Designing a minibinder for Pelotomaculum FlgN

An arginine stands out at one end of the site, where it hydrogen bonds to the binder's backbone. It belongs to the target, the FlgN protein of Pelotomaculum, whose helices present a mix of nonpolar and polar side chains. All structures here are computed, and every effect on binding is a prediction, not a measurement.

Target sequence: MAAGSLFEELYRCLLAQGEVLGRCLAAGEAQIEALKENDLARVRSITAEQEVFAAQLKKLEEERLLIQHALEGSLNIKSGASLNDLLPYAPAELRPSLQEACADLRHKIENLKEINSFCALLVRKILKINEKLIQILSSGAAGRCYGEKGELHGGLQLNPVLNKSV

Starting binder sequence: SRRRRRFRRLLRRYRAAPRDFLARYRSAFRALFGSPSDSSGDSSSSSEERRARYQAFEEIAAEPYILMKLAVNRLLFTFLFEEMEAAL

A model of the two together, with the target as the first chain:
């Protein structure tokens, strides 16, 4: 039957989202460690990886919402129903699996929100220090005196200060 | 709806921020050390040293740019997770 088939598709989509969220968890923890170690090459690499995961999650979420919308039509339910609103209509044999997948996604999202928040705090601290350094460089009379006539002294010293701010 | 429009507005602003930050960082460096293309050029070794110094600075300045990209990604993830939760 069409509704039962749509619920099976929904289940597979939730499992796929769970897999990508698991990769996001690992990447988020690795990003925090890279920031603490001031390993900016690794920060760059993990950031690129996270961009791939974000795109995958967004695509899967669009697919999930299309499946949920199709279920709304098949079940004659008002638009904007959440997955939780749809669960009572799921086949009895699939409903426990759907509930478990939903709970797993919620749990992973909760953990990811905490990791994301902590990472954001670290990044904001580093960027705030970088902003102060830019202000010092822009207004530095000492830098003007040395930078125009001096050798490579000023430029090379920026790296240790930026790296220590993590 | 209203949350989506606010999210899109914030996202556009934050995606521009790494480029704006890098532009200000380069401007500060130019004010202190001069342009890399300054060809008022007394000697070629002095000109080469200036270009090398500027290039080394660009490599260091890439670090704040990468951190700004990471900040944008945090915002993107925050809104994505909130959208996912709302539909569950």
């Amino acid at each position: 039957m069409a509704a039962g088939s749509l619920f099976e598709e929904l289940y597979r989509c939730l499992l796929a989202q769970g897999e990508v969220l698991g990769r996001c968890l690992a990447a988020g923890e690795a990003q925090i460690e890279a920031l603490k170690e001031n390993d900016l090459a690794r920060v760059r690499s993990i950031t690129a990886e996270q961009e791939v995961f974000a795109a995958q999650l967004k695509k899967l979420e669009e697919e999930r919402l299309l499946i949920q919308h199709a279920l709304e039509g098949s079940l004659n339910i008002k638009s904007g129903a959440s997955l939780n609103d749809l669960l009572p209509y799921a086949p009895a044999e699939l409903r426990p699996s759907l509930q478990e997948a939903c709970a797993d996604l919620r749990h992973k999202i909760e953990n990811l929100k905490e990791i994301n928040s902590f990472c954001a705090l670290l990044v904001r601290k580093i960027l705030k220090i970088n902003e102060k350094l830019i202000q010092i460089l822009s207004s530095g009379a000492a830098g003007r005196c040395y930078g125009e006539k001096g050798e490579l002294h000023g430029g090379l010293q920026l790296n240790p200060v930026l790296n220590k701010s993590v | 709806s209203r949350r989506r429009r606010r999210f899109r507005r914030l996202l556009r602003r934050y995606r521009a921020a790494p480029r704006d930050f890098l532009a200000r960082y380069r401007s500060a460096f130019r004010a202190l050390f001069g342009s890399p293309s300054d060809s008022s050029g007394d000697s070629s070794s002095s000109s080469e040293e200036r270009r090398a110094r500027y290039q080394a600075f660009e490599e260091i300045a890439a670090e704040p740019y990468i951190l700004m990209k990471l900040a944008v990604n945090r915002l993107l993830f925050t809104f994505l997770f909130e959208e996912m939760e709302a539909a569950l």

The binder has 88 residues and meets the target mainly through its second helix. Each mutant is made from, and compared with, the parent sequence, meaning the best design so far.

Problem: After the M84R substitution, does binding go down?

Solution: Yes, it is predicted to fall. The binder's Met84, late in the second helix, touches target Leu21, Leu57, Glu61 and Ile109. With arginine, no reliable placement emerges, perhaps because this largely nonpolar pocket accommodates a charge poorly.

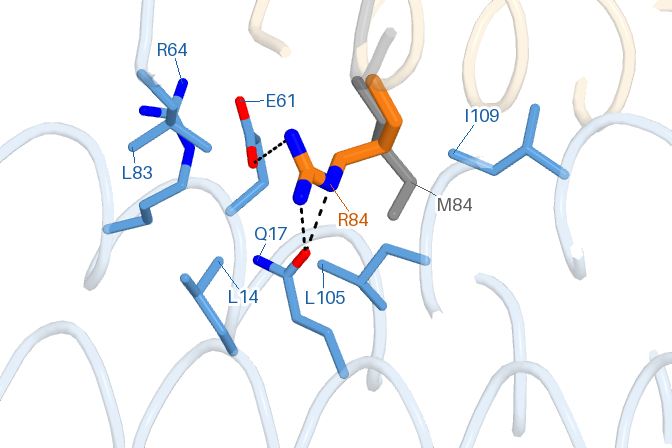
M84R near target Glu61, Arg64 and Ile109, with the old side chain gray, the new one orange and target residues blue. Each close-up shows one of several predicted models, with close polar atoms joined by dashes; some don't hold up in repeat predictions, and the text doesn't count them.

Problem: Can L70E be regarded as beneficial?

Solution: Yes, predicted binding improves. In the middle of the second helix, Leu70 rests against target Gln31, Leu35 and Val123. Glutamate gives up Leu35, keeps the others and hydrogen bonds to target Gln31 and Thr47. It probably satisfies polar groups that leucine can only cover. This mutant becomes the parent sequence.

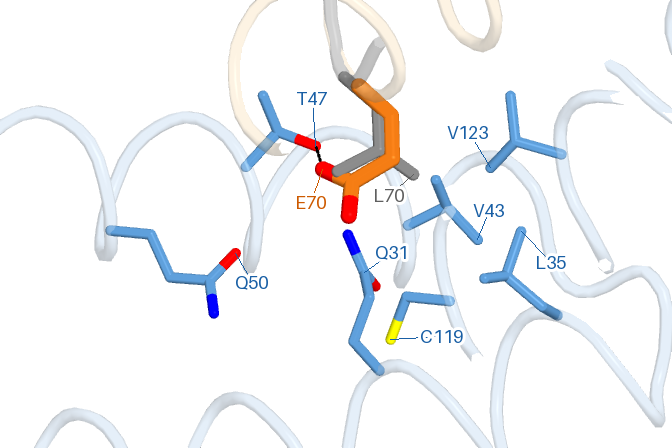
L70E beside target Gln31, Thr47 and Val123.

Problem: Do A28K and L67Q leave binding intact?

Solution: No, they severely impair modelled binding. In the first helix, Lys28 loses alanine's slight contact with target Ser138. Gln67 still meets target Ile126 and Leu127, but the binder shifts and its Met68 leaves Leu127. An amide may suit this greasy patch poorly, although either substitution could be responsible.

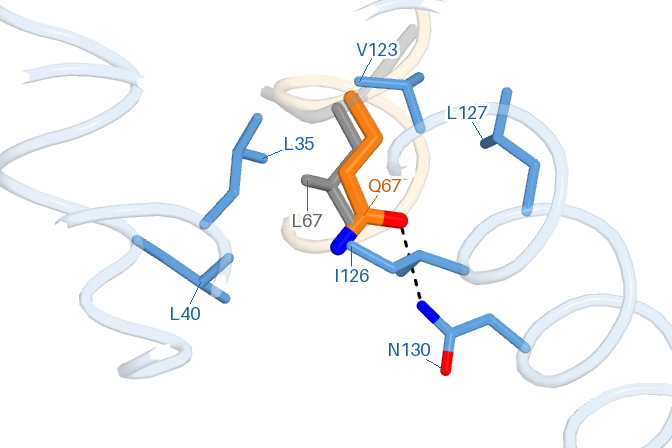
L67Q beside target Val123, Ile126 and Leu127.

Problem: What is the net effect of E59S, A62V, A71L and L88E?

Solution: A large predicted loss, with no dependable bound arrangement. Binder positions 59 and 62 have no lasting contacts in the parent sequence, Ala71 grazes target Val123 and Leu127, and the terminal Leu88 nestles against target Arg64, Cys102, Leu105 and Arg106. Buried charge at 88 or crowding at 71 could explain the loss.

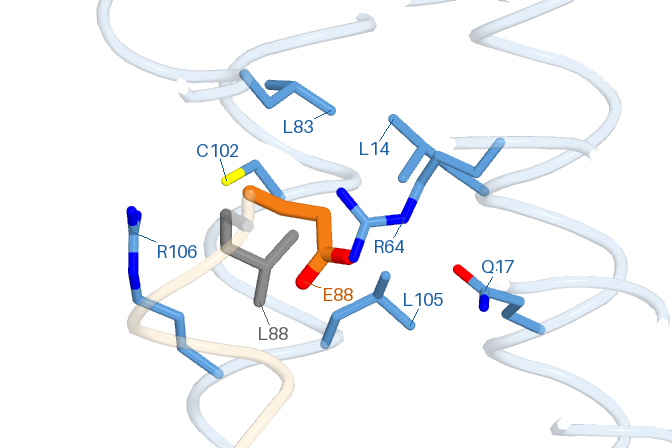
L88E, overlaid on the parent sequence's pose, near target Cys102, Leu105 and Arg106.

Problem: With R15I and I60V, is binding tighter, looser or the same?

Solution: About the same, as computed. Binder position 15 has no stable contact either way, while the shorter Val60 loses isoleucine's contact with target Leu162, which seems to matter little here. Neither substitution is kept.

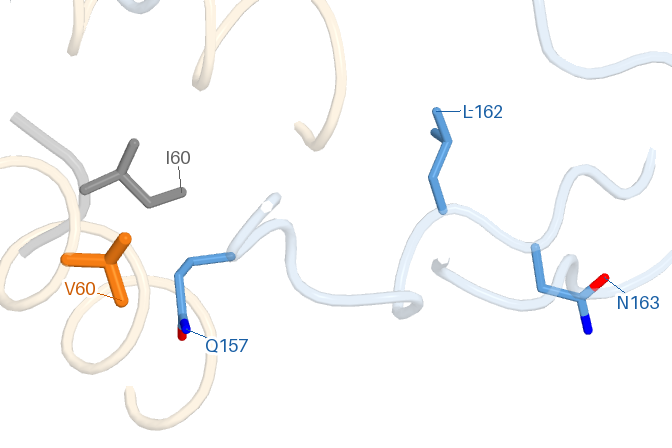
I60V near target Gln157, Leu162 and Asn163.

Problem: If we introduce F21W, L67F, A87Y and L88I, should the binder improve?

Solution: No, expect a decline. Trp21 retains contact with target Ile134, Phe67 adds target Leu35 and Leu40, and Tyr87 adds target Leu65. However, Ile88 loses packing against target Arg64 and Cys102 and the backbone hydrogen bond to Arg106. Isoleucine's branching near the backbone may fit badly, but its effect is not isolated.

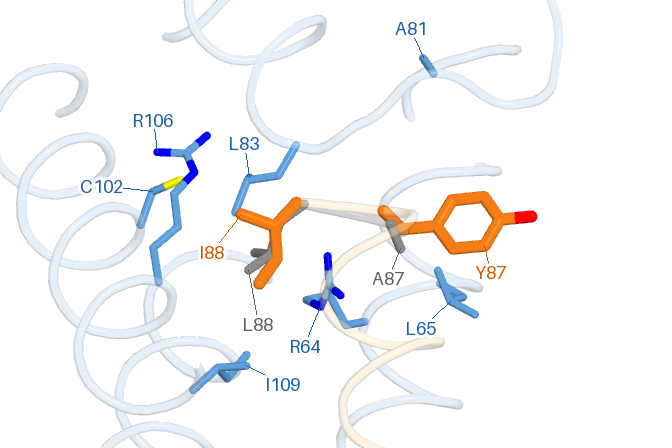
L88I and A87Y near target Arg64, Leu65, Cys102 and Arg106.

Problem: After F21W, A28K, F77D and A87V, does binding go down?

Solution: Yes, predicted binding drops sharply, and the mutant cannot be placed with confidence. In the parent sequence, Phe77 lies against target Cys24, Gln50 and Ala54. Putting a short, charged aspartate there is a plausible cause, though the other substitutions may contribute.

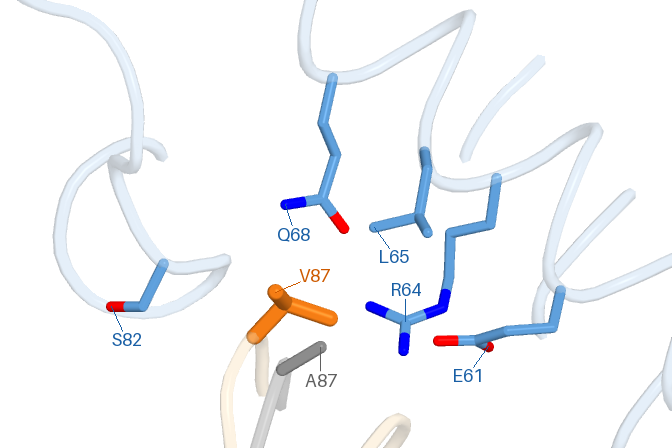
A87V near target Arg64, Leu65 and Gln68.

Problem: Do E70L and A87K benefit engagement of the target?

Solution: No, the pair is predicted to be detrimental. Lys87 reaches target Leu65 and hydrogen bonds to the backbone of target Gly80, but Leu70 forfeits the bonds to target Gln31 and Thr47. The result agrees with the earlier preference for glutamate at 70 and leaves lysine's own effect unclear.

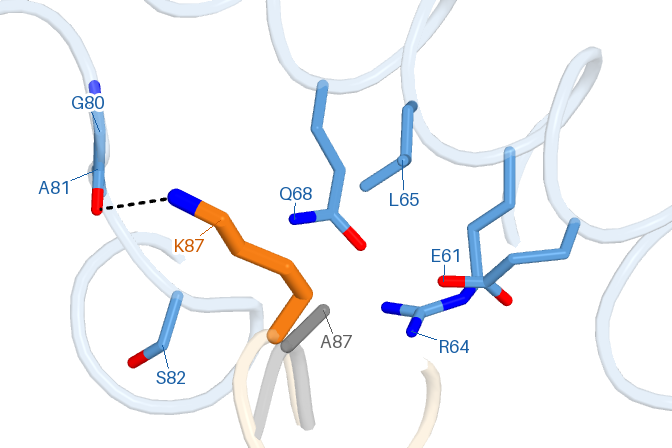
A87K near target Leu65, Gln68 and Gly80.

Problem: Is binding left intact by E59T and M84H?

Solution: No, computed binding weakens. Binder position 59 stays out of steady contact. His84 hydrogen bonds to target Gln17 and touches Leu57, but loses methionine's packing against target Leu21 and Ile109. Together with the arginine mutant, this suggests that the pocket prefers a flexible, nonpolar side chain.

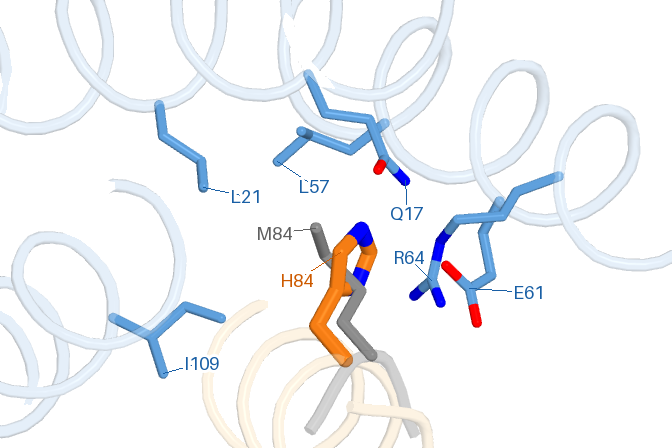
M84H among target Gln17, Leu21, Leu57 and Ile109.

Problem: What is the net effect when the parent sequence acquires E70T and A87E?

Solution: A net loss in predicted binding. Thr70 keeps the hydrogen bond to target Thr47 but appears too short to reach Gln31 or Val123. Glu87 gains contact with target Leu65 and loses the backbone bond to target Gln68. Either substitution could carry the cost.

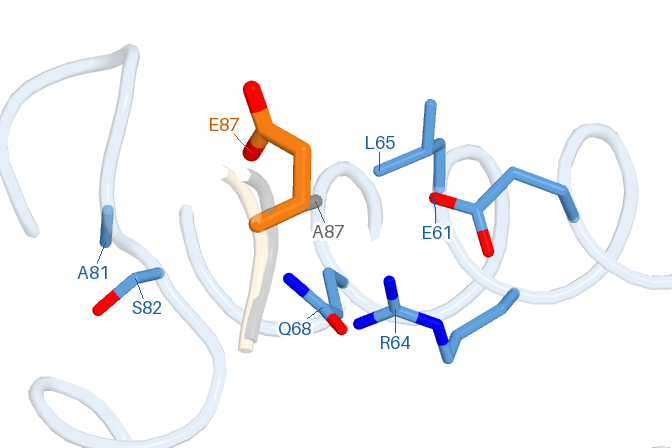
A87E near target Arg64, Leu65 and Gln68.

Problem: What is the verdict on S47L with P64N: tighter, looser or the same?

Solution: Tighter, as modelled, and both enter the parent sequence. Binder position 47 makes no persistent contact. Where Pro64 simply touches target Asn130, Asn64 hydrogen bonds to it and meets target Leu127. The binder shifts, bringing its Phe21 and Tyr25 against target Leu158. Removing proline may also relax the second helix, though neither substitution is tested alone.

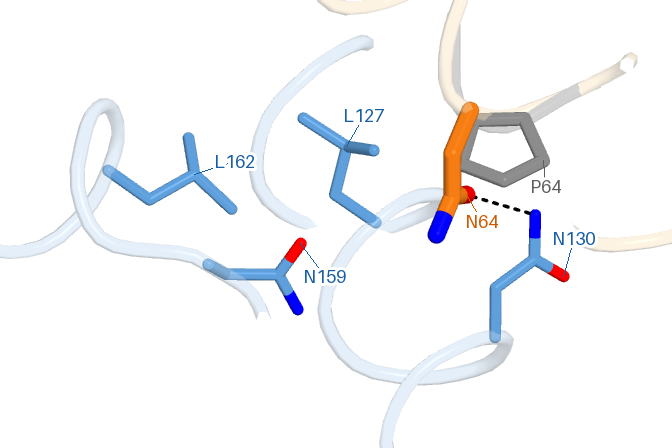
P64N beside target Leu127 and Asn130.

Problem: Should we expect improvement from F21T and E70F?

Solution: No, weaker binding is expected. Thr21 loses phenylalanine's contact with target Leu158. Phe70 lies against target Gln31, Leu35, Cys119 and Val123 but cannot supply glutamate's hydrogen bonds. Nonpolar bulk again seems a poor exchange at 70, although position 21 may share the blame.

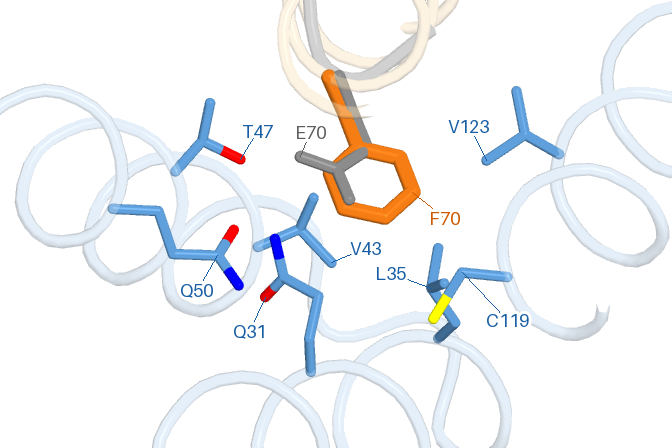
E70F among target Gln31, Thr47, Cys119 and Val123.

Problem: Does binding fall after Y25I and F77I?

Solution: No, it is predicted to stay about level. Ile25 loses target Ile134 and only brushes Leu158, while Ile77 keeps target Ala54 but loses Cys24 and Gln50. New contacts from binder Phe33 to target Leu137 and binder Phe81 to target Leu21 may compensate. The ring at 77 appears dispensable, but the parent sequence is unchanged.

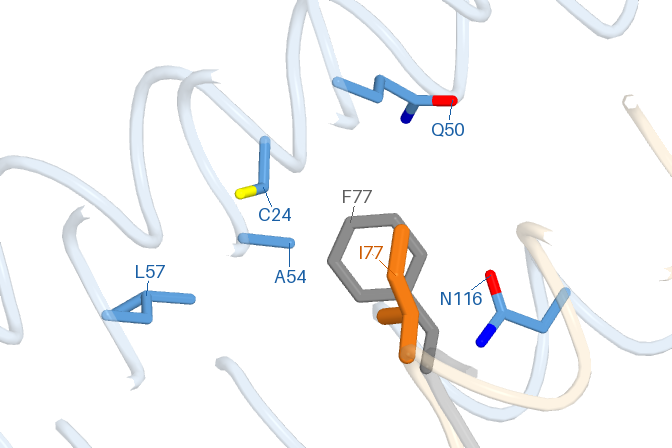
F77I near target Cys24, Gln50 and Ala54.

Problem: Can G34A, D38A, S46E and F81L be counted as beneficial?

Solution: Yes, modelled binding improves, and all are carried forward. Of these positions, only 81 steadily touches the target, and leucine preserves its contacts with target Ile109, Leu112 and Lys113. The binder's Phe77 now reaches target Leu57 and Leu112, possibly because its neighbor is smaller. The other substitutions might help indirectly, as alanine generally favors a helix more than glycine does.

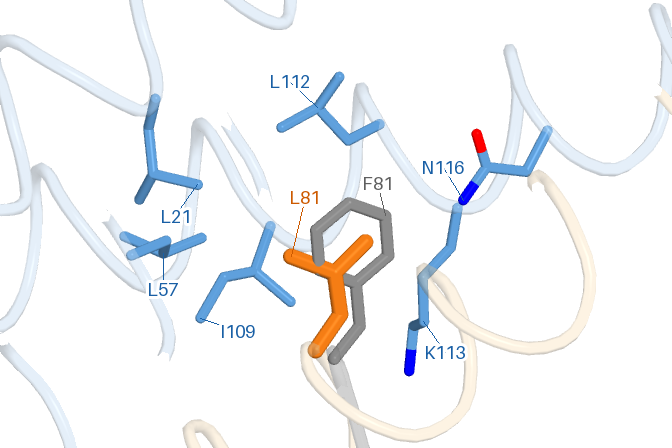
F81L beside target Ile109, Leu112 and Lys113.

Problem: Do R53L and A56R leave binding intact?

Solution: No, they impair predicted binding. Early in the second helix, Leu53 still touches target Leu137 and Ala141, and Arg56 still touches Leu137. These unchanged contacts do not explain the decline.

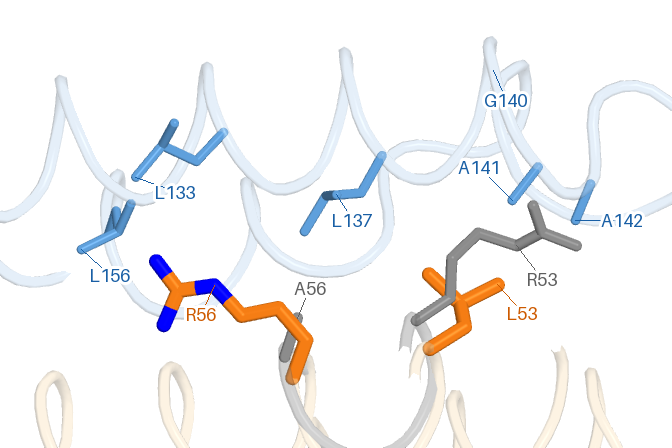
R53L and A56R near target Leu133, Leu137 and Ala141.

Problem: What is the net effect of L32N and K69I?

Solution: A loss in computed binding. In the first helix, Asn32 gives up leucine's packing against target Ala141 and only skims Tyr146. Binder position 69 grazes target Thr47 before and after, while the adjacent Glu70 loses target Val123. Reduced nonpolar packing may be the cause, but the substitutions cannot be separated.

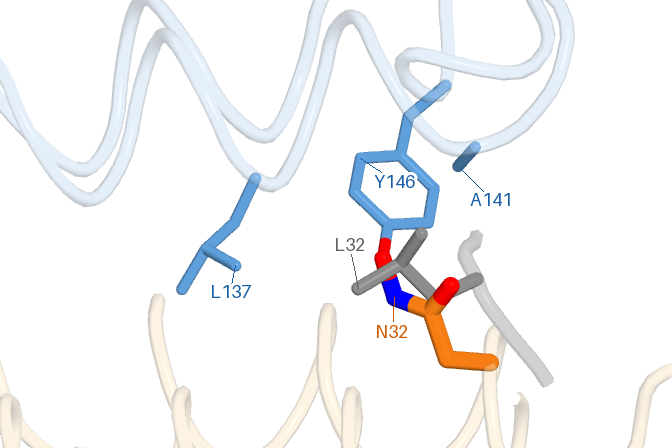
L32N near target Leu137, Ala141 and Tyr146.

The best design overall carries G34A, D38A, S46E, S47L, P64N, L70E and F81L. It has a confidently modelled interface and is predicted to bind far better than the starting binder.

Final sequence: SRRRRRFRRLLRRYRAAPRDFLARYRSAFRALFASPSASSGDSSSELEERRARYQAFEEIAAENYILMKEAVNRLLFTFLLEEMEAAL

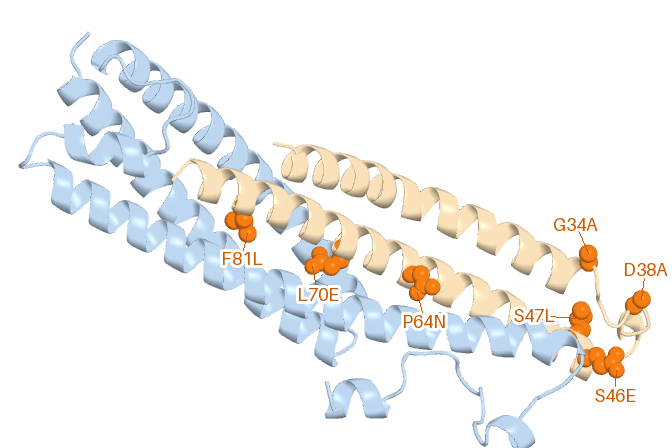
The whole final complex, with the target pale blue, the binder pale orange and side chains that differ from the start as orange spheres.

Against this target, the predictions favor a long helix that is nonpolar along most of its contact face and polar where the target offers partners. The clearest preference is for binder Glu70, which reaches target Gln31 and Thr47. Binder Asn64, bonded to target Asn130, and Leu81, against target Ile109 and Leu112, are favored as parts of combined substitutions. The binder's Arg74 and Thr78 bond to target Asn116, and its Glu85 forms a salt bridge with target Lys113, though these positions are never varied.

For packing, the predictions favor keeping the binder's Met84 and, less certainly, its Leu32, Leu67 and Leu88, with a hydrophobic residue at 77 and Ala87 holding its backbone bonds to target Arg64, Gln68 and Leu83. They disfavor mutants that put charged or polar groups at those packing positions, or that trade the hydrogen bonds of Glu70 for nonpolar bulk.